Interviewer: The target is a peptidase S53 activation domain-containing protein from unclassified Theionarchaea.

Target sequence: MKKFEEISAEVILKSQSGRSLADTDVITAENIDEFMPTAETISEAKRHLQELGFTVVQSGVTLTIMGKLERFKEVFKVEMTLEKDEQTGNVAVHSEGESVIPDSLKNVVENVVFLGPPELF

Starting minibinder: SKRYRPRIDRRLVRVEDDVLTLDLADVILIDDDGNERRLKDAGGFVNYWRVLPDGSVQIIFLFKDEDGRLQAVWAIVRQ

Predicted structure:
């Protein structure tokens, strides 16, 4: 039970240009830099996310965060469950509804996308 | 909401001098119903990658599903 209480998510940050990953149909190596956040946006988002109880694992175009399932549900107002396949040990994250970005993050965060387990190759 | 997983032929993934080489047309997204779609056709991209201590390559992809919502999948590719 306690071993899979934490899940990961990608936090989409607001970009310097104001352009949104959510609104762009095509993302290429040529245009990806338009979606980069400023250093100040990254810093502010990390600080607020850490204050909300999340661990920031990496920074880039997005932030990768980890935290307890219940914290994600509380902060982003989503219904979420974890399901473990006892035979494979794989853990699936199931979510319903739209994420709600809390006021403390609205200036820096555009969206949150939850991650399933990685595929191994 | 649908869930997705990637499929990648690890032989098409190269990392040399901190440069990842991977054609986005070679990354296949598979949904819960078994439908396949190229990452490139979903407007997808490599969001983040790094080499893990064991030499494997961790890659996180973002893309849009058929409803236009951002989704994420990730892979660990052995070298």

Designer: Structures and binding changes here are predicted and scored by computer, not measured in the lab.

Interviewer: The first candidate makes Q71R and A75S in the binder. Q71 grazes target V113, and A75 rests against target F121. What happens?

Designer: The pair is predicted to be damaging, so the starting sequence remains the working design. The binder can no longer be placed reliably on the target, leaving no contacts to show which mutation is responsible.

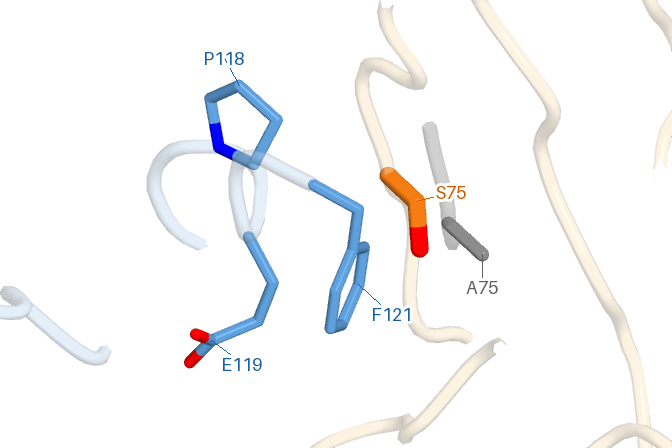
Binder mutation A75S, with the old side chain gray, the new one orange, and target P118, E119 and F121 blue. Each close-up shows one of several predicted models, with close polar atoms joined by dashes; the text counts only contacts that most of the models share.

Interviewer: What about L70V with I76V? L70 touches target I12, L21 and V113. I76 lies against target P118 and L120 and forms backbone hydrogen bonds with E119 and F121.

Designer: They are predicted to be tolerated, without a gain, and are not kept. V70 loses target V113 but holds the other contacts, while V76 does everything isoleucine did. Slightly smaller hydrophobic side chains seem sufficient here.

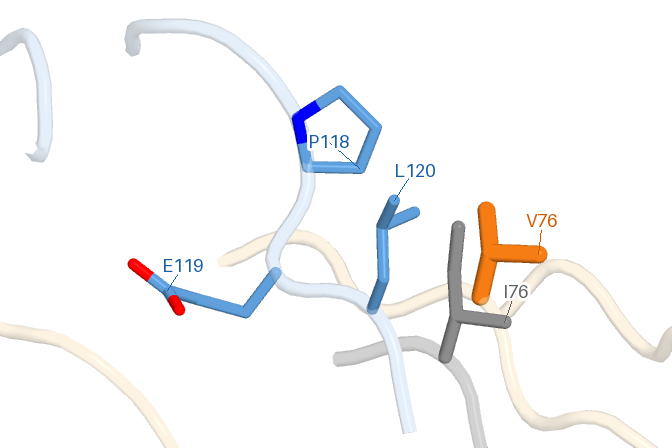
Binder mutation I76V beside target P118, E119 and L120.

Interviewer: Binder Y48 leans on target Q58. How does Y48T fare?

Designer: It is about level by the score, so tyrosine stays. Threonine keeps that contact and hydrogen-bonds to target Q58, as the binder's own Q58 now does too. Bonding to this target residue alone apparently adds little.

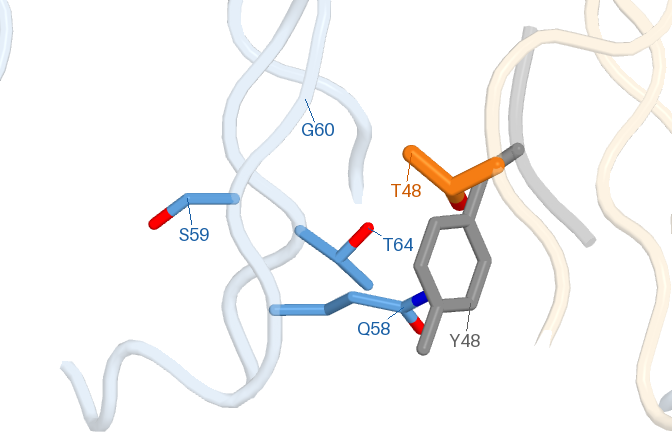
Binder mutation Y48T with target Q58, S59, G60 and T64.

Interviewer: And L70N, replacing the leucine that meets target I12, L21 and V113?

Designer: That candidate is inferior by the score and is dropped. No dependable bound arrangement emerges. Since valine is tolerated here, the likely problem is polarity: asparagine's amide would give up water to face side chains that cannot hydrogen-bond with it.

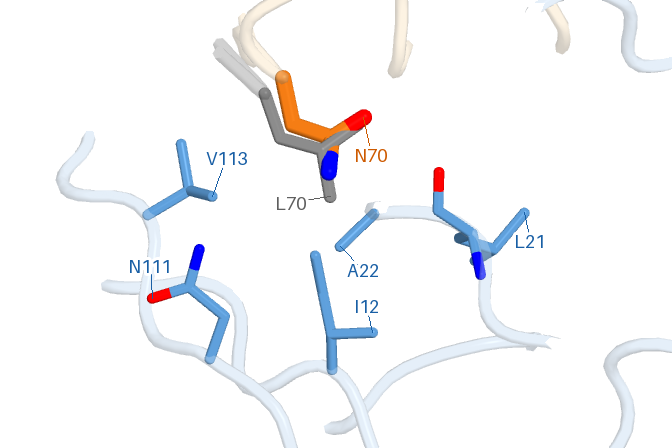
Binder mutation L70N among target I12, L21, A22, N111 and V113.

Interviewer: Next come Y48E, L62V and I76L. Y48 contacts target Q58, L62 contacts target E10, and I76 runs along target P118 to F121.

Designer: Together they are predicted to be damaging, and none is kept. E48 and L76 preserve the old contacts, but V62 loses target E10, and binder R5 leaves target E119. The shorter valine may cost packing, or the new glutamate may be repelled by target E10, but the effects cannot be separated.

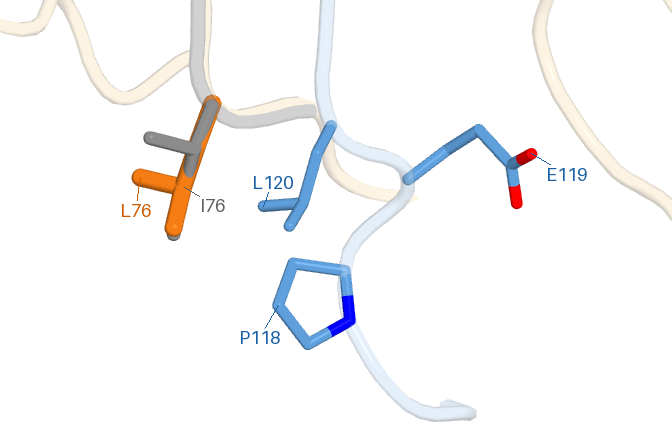
Binder mutation I76L next to target P118, E119 and L120.

Interviewer: Binder V77 sits against target F121. What does V77H do?

Designer: The score hardly moves, and valine stays. Histidine still meets target F121, which binder V13 now also reaches, while target E119 trades its contact with binder R5 for one with A75. A ring seems to serve about as well as valine against the phenylalanine.

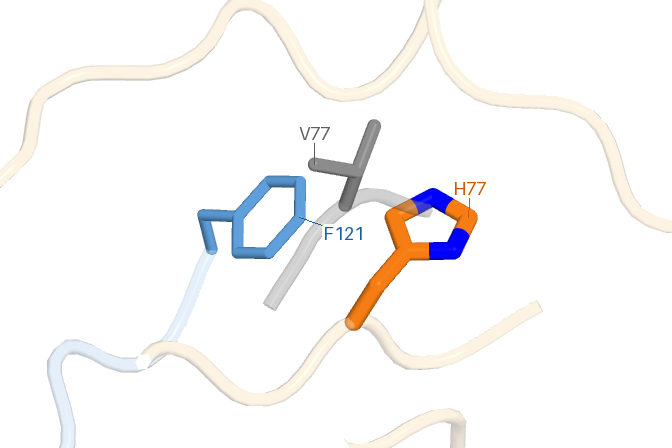
Binder mutation V77H beside target F121.

Interviewer: Take I60M, V73T and R78N. I60 touches target E10, V73 skims target L115, and R78 both packs against and hydrogen-bonds to target F121.

Designer: The set is predicted to be tolerated, but is not carried forward. M60 and T73 behave like their predecessors, N78 retains only the backbone pairing with target F121, and binder Y48 gains a hydrogen bond to target T64. The arginine side chain may be dispensable, though that new bond could mask a loss.

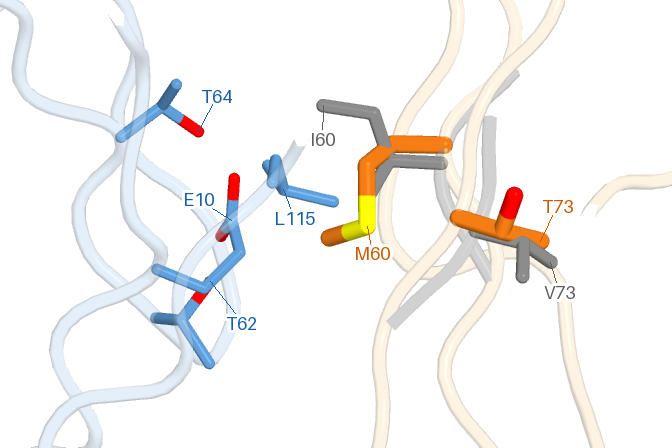
Binder mutations I60M and V73T with target E10, T62, T64 and L115.

Interviewer: Binder A72 lies against target L115. What comes of A72L?

Designer: It is inferior by the score, so alanine remains. The prediction fails to settle on a trustworthy complex. Leucine is chemically suited to a hydrophobic neighbour, so size is the probable trouble: there may be room for little more than a methyl group.

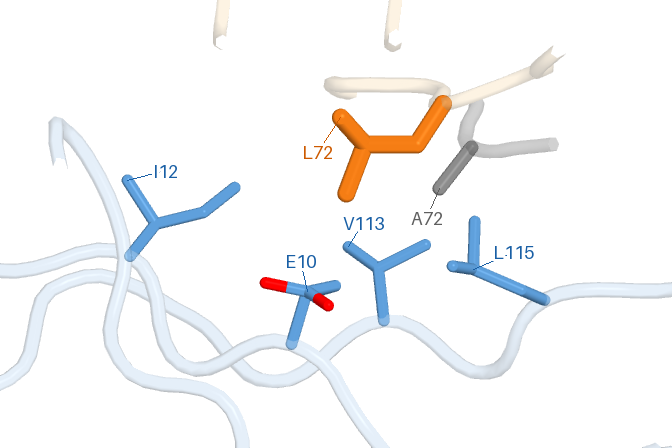
Binder mutation A72L amid target E10, I12, V113 and L115.

Interviewer: What about Y48Q, again replacing the tyrosine that rests on target Q58?

Designer: This is predicted to be advantageous and becomes the working design. Glutamine still packs there and hydrogen-bonds to target E10, Q58, T62 and T64, as well as the backbone of T62. Its amide can both donate and accept hydrogen bonds, and it probably reaches across this polar patch where the shorter threonine cannot.

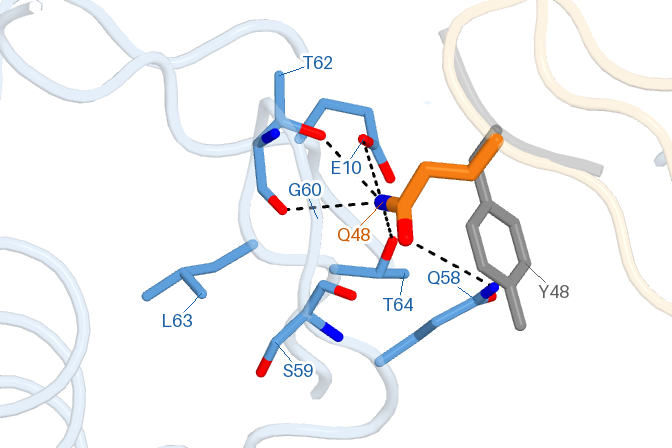
Binder mutation Y48Q with target residues including E10, Q58, T62 and T64.

Interviewer: On that background, consider R5Q and I8E. R5 contacts target E119, and I8, in a loop, contacts target F121.

Designer: The candidate is inferior by the score and is set aside. Both new residues keep their partners, but binder P6, R10 and F45 lose target E119, F121 and L21, respectively. Removing a positive charge and adding a negative one near target E119 may be unfavorable, and glutamate is a poor match for an aromatic ring.

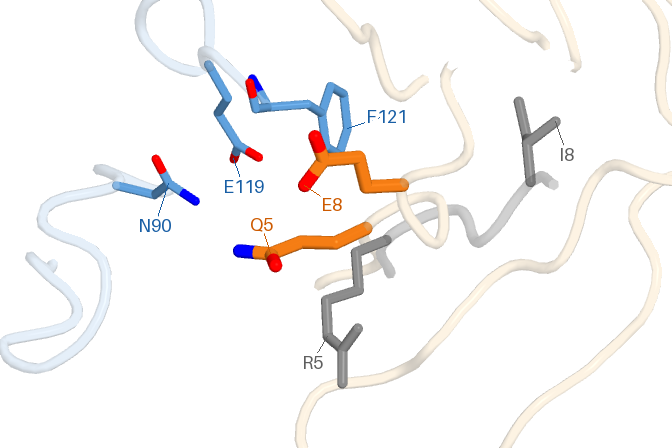
Binder mutations R5Q and I8E near target N90, E119 and F121.

Interviewer: Binder W74 covers target L115, P117 and P118, and hydrogen-bonds to the backbones of G116 and E119. How does W74Q do?

Designer: It is predicted to be tolerated, leaving the working design unchanged. Glutamine reproduces all those contacts, and binder I60 gains one with target L115. Like tryptophan, glutamine has a side-chain NH to offer a backbone carbonyl, which may matter more than the large ring.

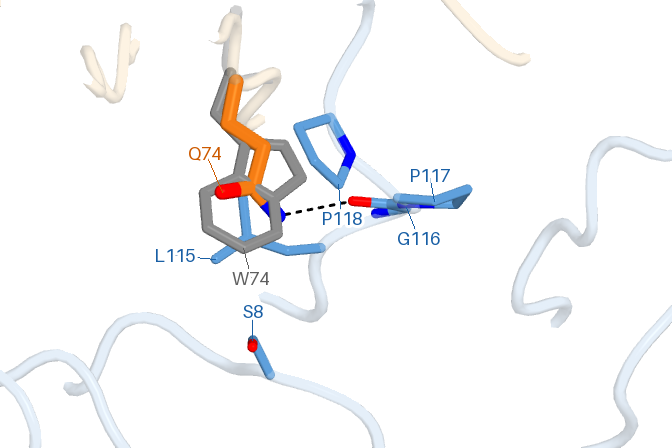
Binder mutation W74Q with target S8, L115, G116, P117 and P118.

Interviewer: Suppose W74Q comes with Q48R. W74 lies along target L115 to E119, while Q48 bonds to target E10, Q58, T62 and T64.

Designer: The result is about even by the score, and neither is adopted. Q74 behaves as before. R48 forms a salt bridge with target E10 and keeps the other hydrogen bonds. This suggests that a long hydrogen-bond donor suits the patch, with no evident bonus for charge.

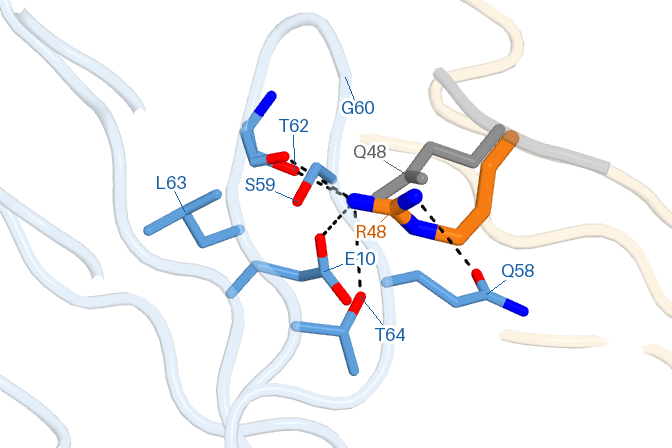
Binder mutation Q48R with target residues including E10, Q58, T62 and T64.

Interviewer: Now V19R and G43P. V19 has no consistent contact with the target, and G43, in a loop, only brushes target I27.

Designer: This candidate is superior by the score, and both mutations enter the working design. The contacts do not explain why: R19 finds no steady partner, and P43 merely grazes target D25. Proline might stiffen the loop, but neither mutation is tested alone.

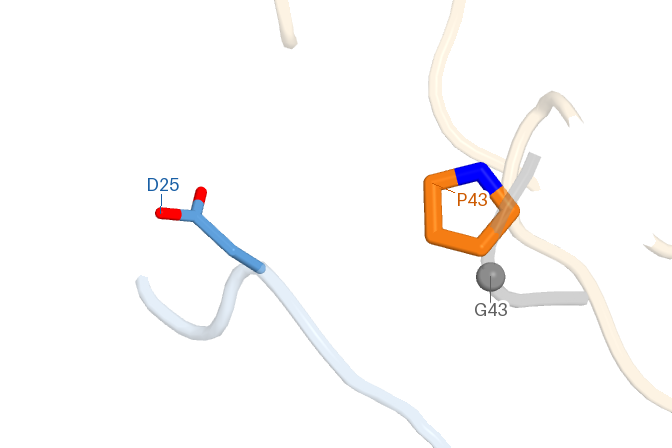
Binder mutation G43P near target D25.

Interviewer: What of R50W with A75L? R50 lightly touches target V57 and Q58, and A75 sits against target F121.

Designer: They are predicted to be damaging and are discarded. W50 lies against target Q58 and L75 against target F121, but binder Q48 and W74 lose their hydrogen bonds to target Q58 and G116, and binder F45 loses target L21. The added bulk may nudge the binder out of position.

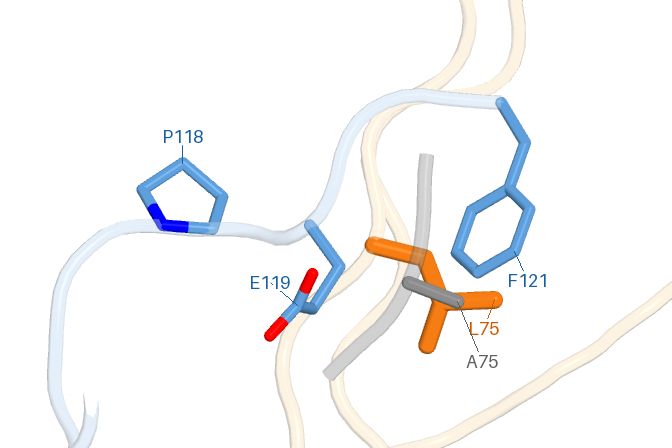
Binder mutation A75L beside target P118, E119 and F121.

Interviewer: And A75R with I76V? A75 meets target F121, while I76 contacts target P118 and L120 and pairs with the backbones of E119 and F121.

Designer: That candidate is far inferior by the score, so the working design stands. R75 forms a salt bridge with target E119, yet V76 scarcely reaches the target and its backbone pairing is gone. Binder W74 loses its backbone bond to target E119, and binder P6 and R10 lose contacts too. Because I76V was tolerated earlier, albeit in another combination, arginine is the likelier cause. Its salt bridge may come at the expense of the strand pairing.

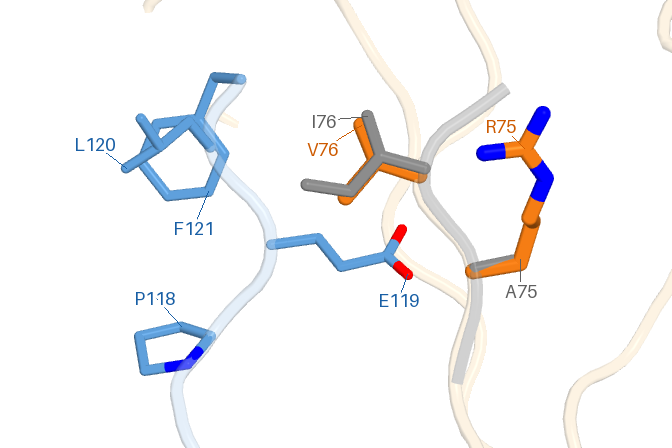
Binder mutations I76V and A75R along target P118, E119, L120 and F121.

Interviewer: How about L24P, F45I and W74Q? Binder L24 has no stable target contact, F45 touches target L21, I27 and I32, and W74 now touches target S8 as well as the stretch from L115 to E119.

Designer: The combination is predicted to be strongly advantageous and becomes the working design. P24 still has no steady partner. I45 keeps target I27 and I32 and exchanges L21 for T28. Q74 gives up target S8 and P117 but retains its hydrogen bonds. Elsewhere, binder R3 packs against and hydrogen-bonds to target H94, binder P43 settles on target V26, and binder Q48 loses its bond to target Q58. Isoleucine may fit the target loop more closely, and proline may alter the binder's shape. W74Q alone was neutral earlier, but no single mutation can take the credit.

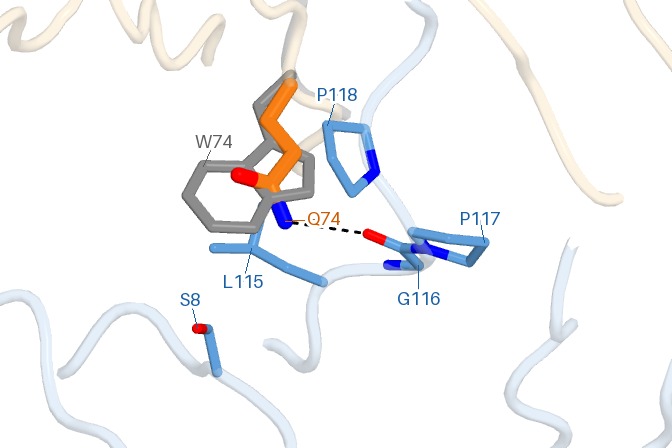
Binder mutation W74Q alongside target S8, L115, G116, P117 and P118.

Interviewer: Which design comes out best overall?

Designer: That last one, which carries V19R, L24P, G43P, F45I, Y48Q and W74Q. It is far superior to the start by the score, and its interface is predicted with confidence.

Final sequence: SKRYRPRIDRRLVRVEDDRLTLDPADVILIDDDGNERRLKDAPGIVNQWRVLPDGSVQIIFLFKDEDGRLQAVQAIVRQ

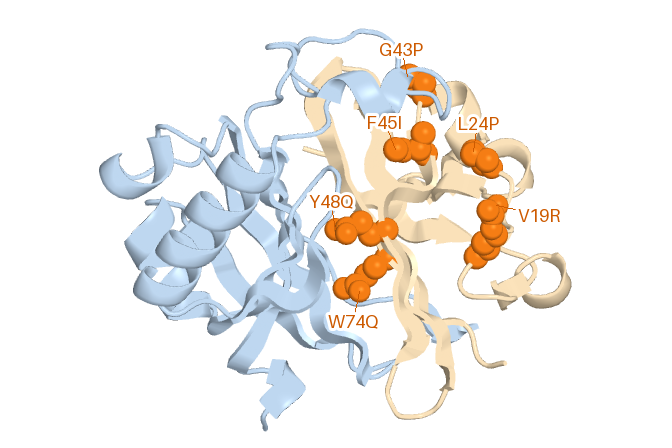
The final complex, with the target pale blue, the binder pale orange, and side chains that differ from the start as orange spheres.

Interviewer: So what does this target want from a binder?

Designer: The predictions favor a binder whose backbone at 74, 76 and 78 pairs with target E119 and F121. Along that strand, they favor a side-chain donor at 74 for target G116, a hydrophobic residue at 76 for target P118 and L120, and another at 70 for the patch around target I12. Alanine suits both 72 and 75.

On the polar patch of target E10, T62 and T64, they favor a long hydrogen-bonding side chain at binder 48, glutamine or arginine, beside N47. Against the target's stretch from L21 to I32, the best design places P43, I45 and the backbone-binding K64, though their separate contributions are unknown.

The predictions argue against a polar residue at binder 70 and bulk at 72. Every candidate that replaces A75 or introduces a glutamate also fares worse, though always with other mutations present. A new salt bridge is not expected to make up for lost backbone pairing.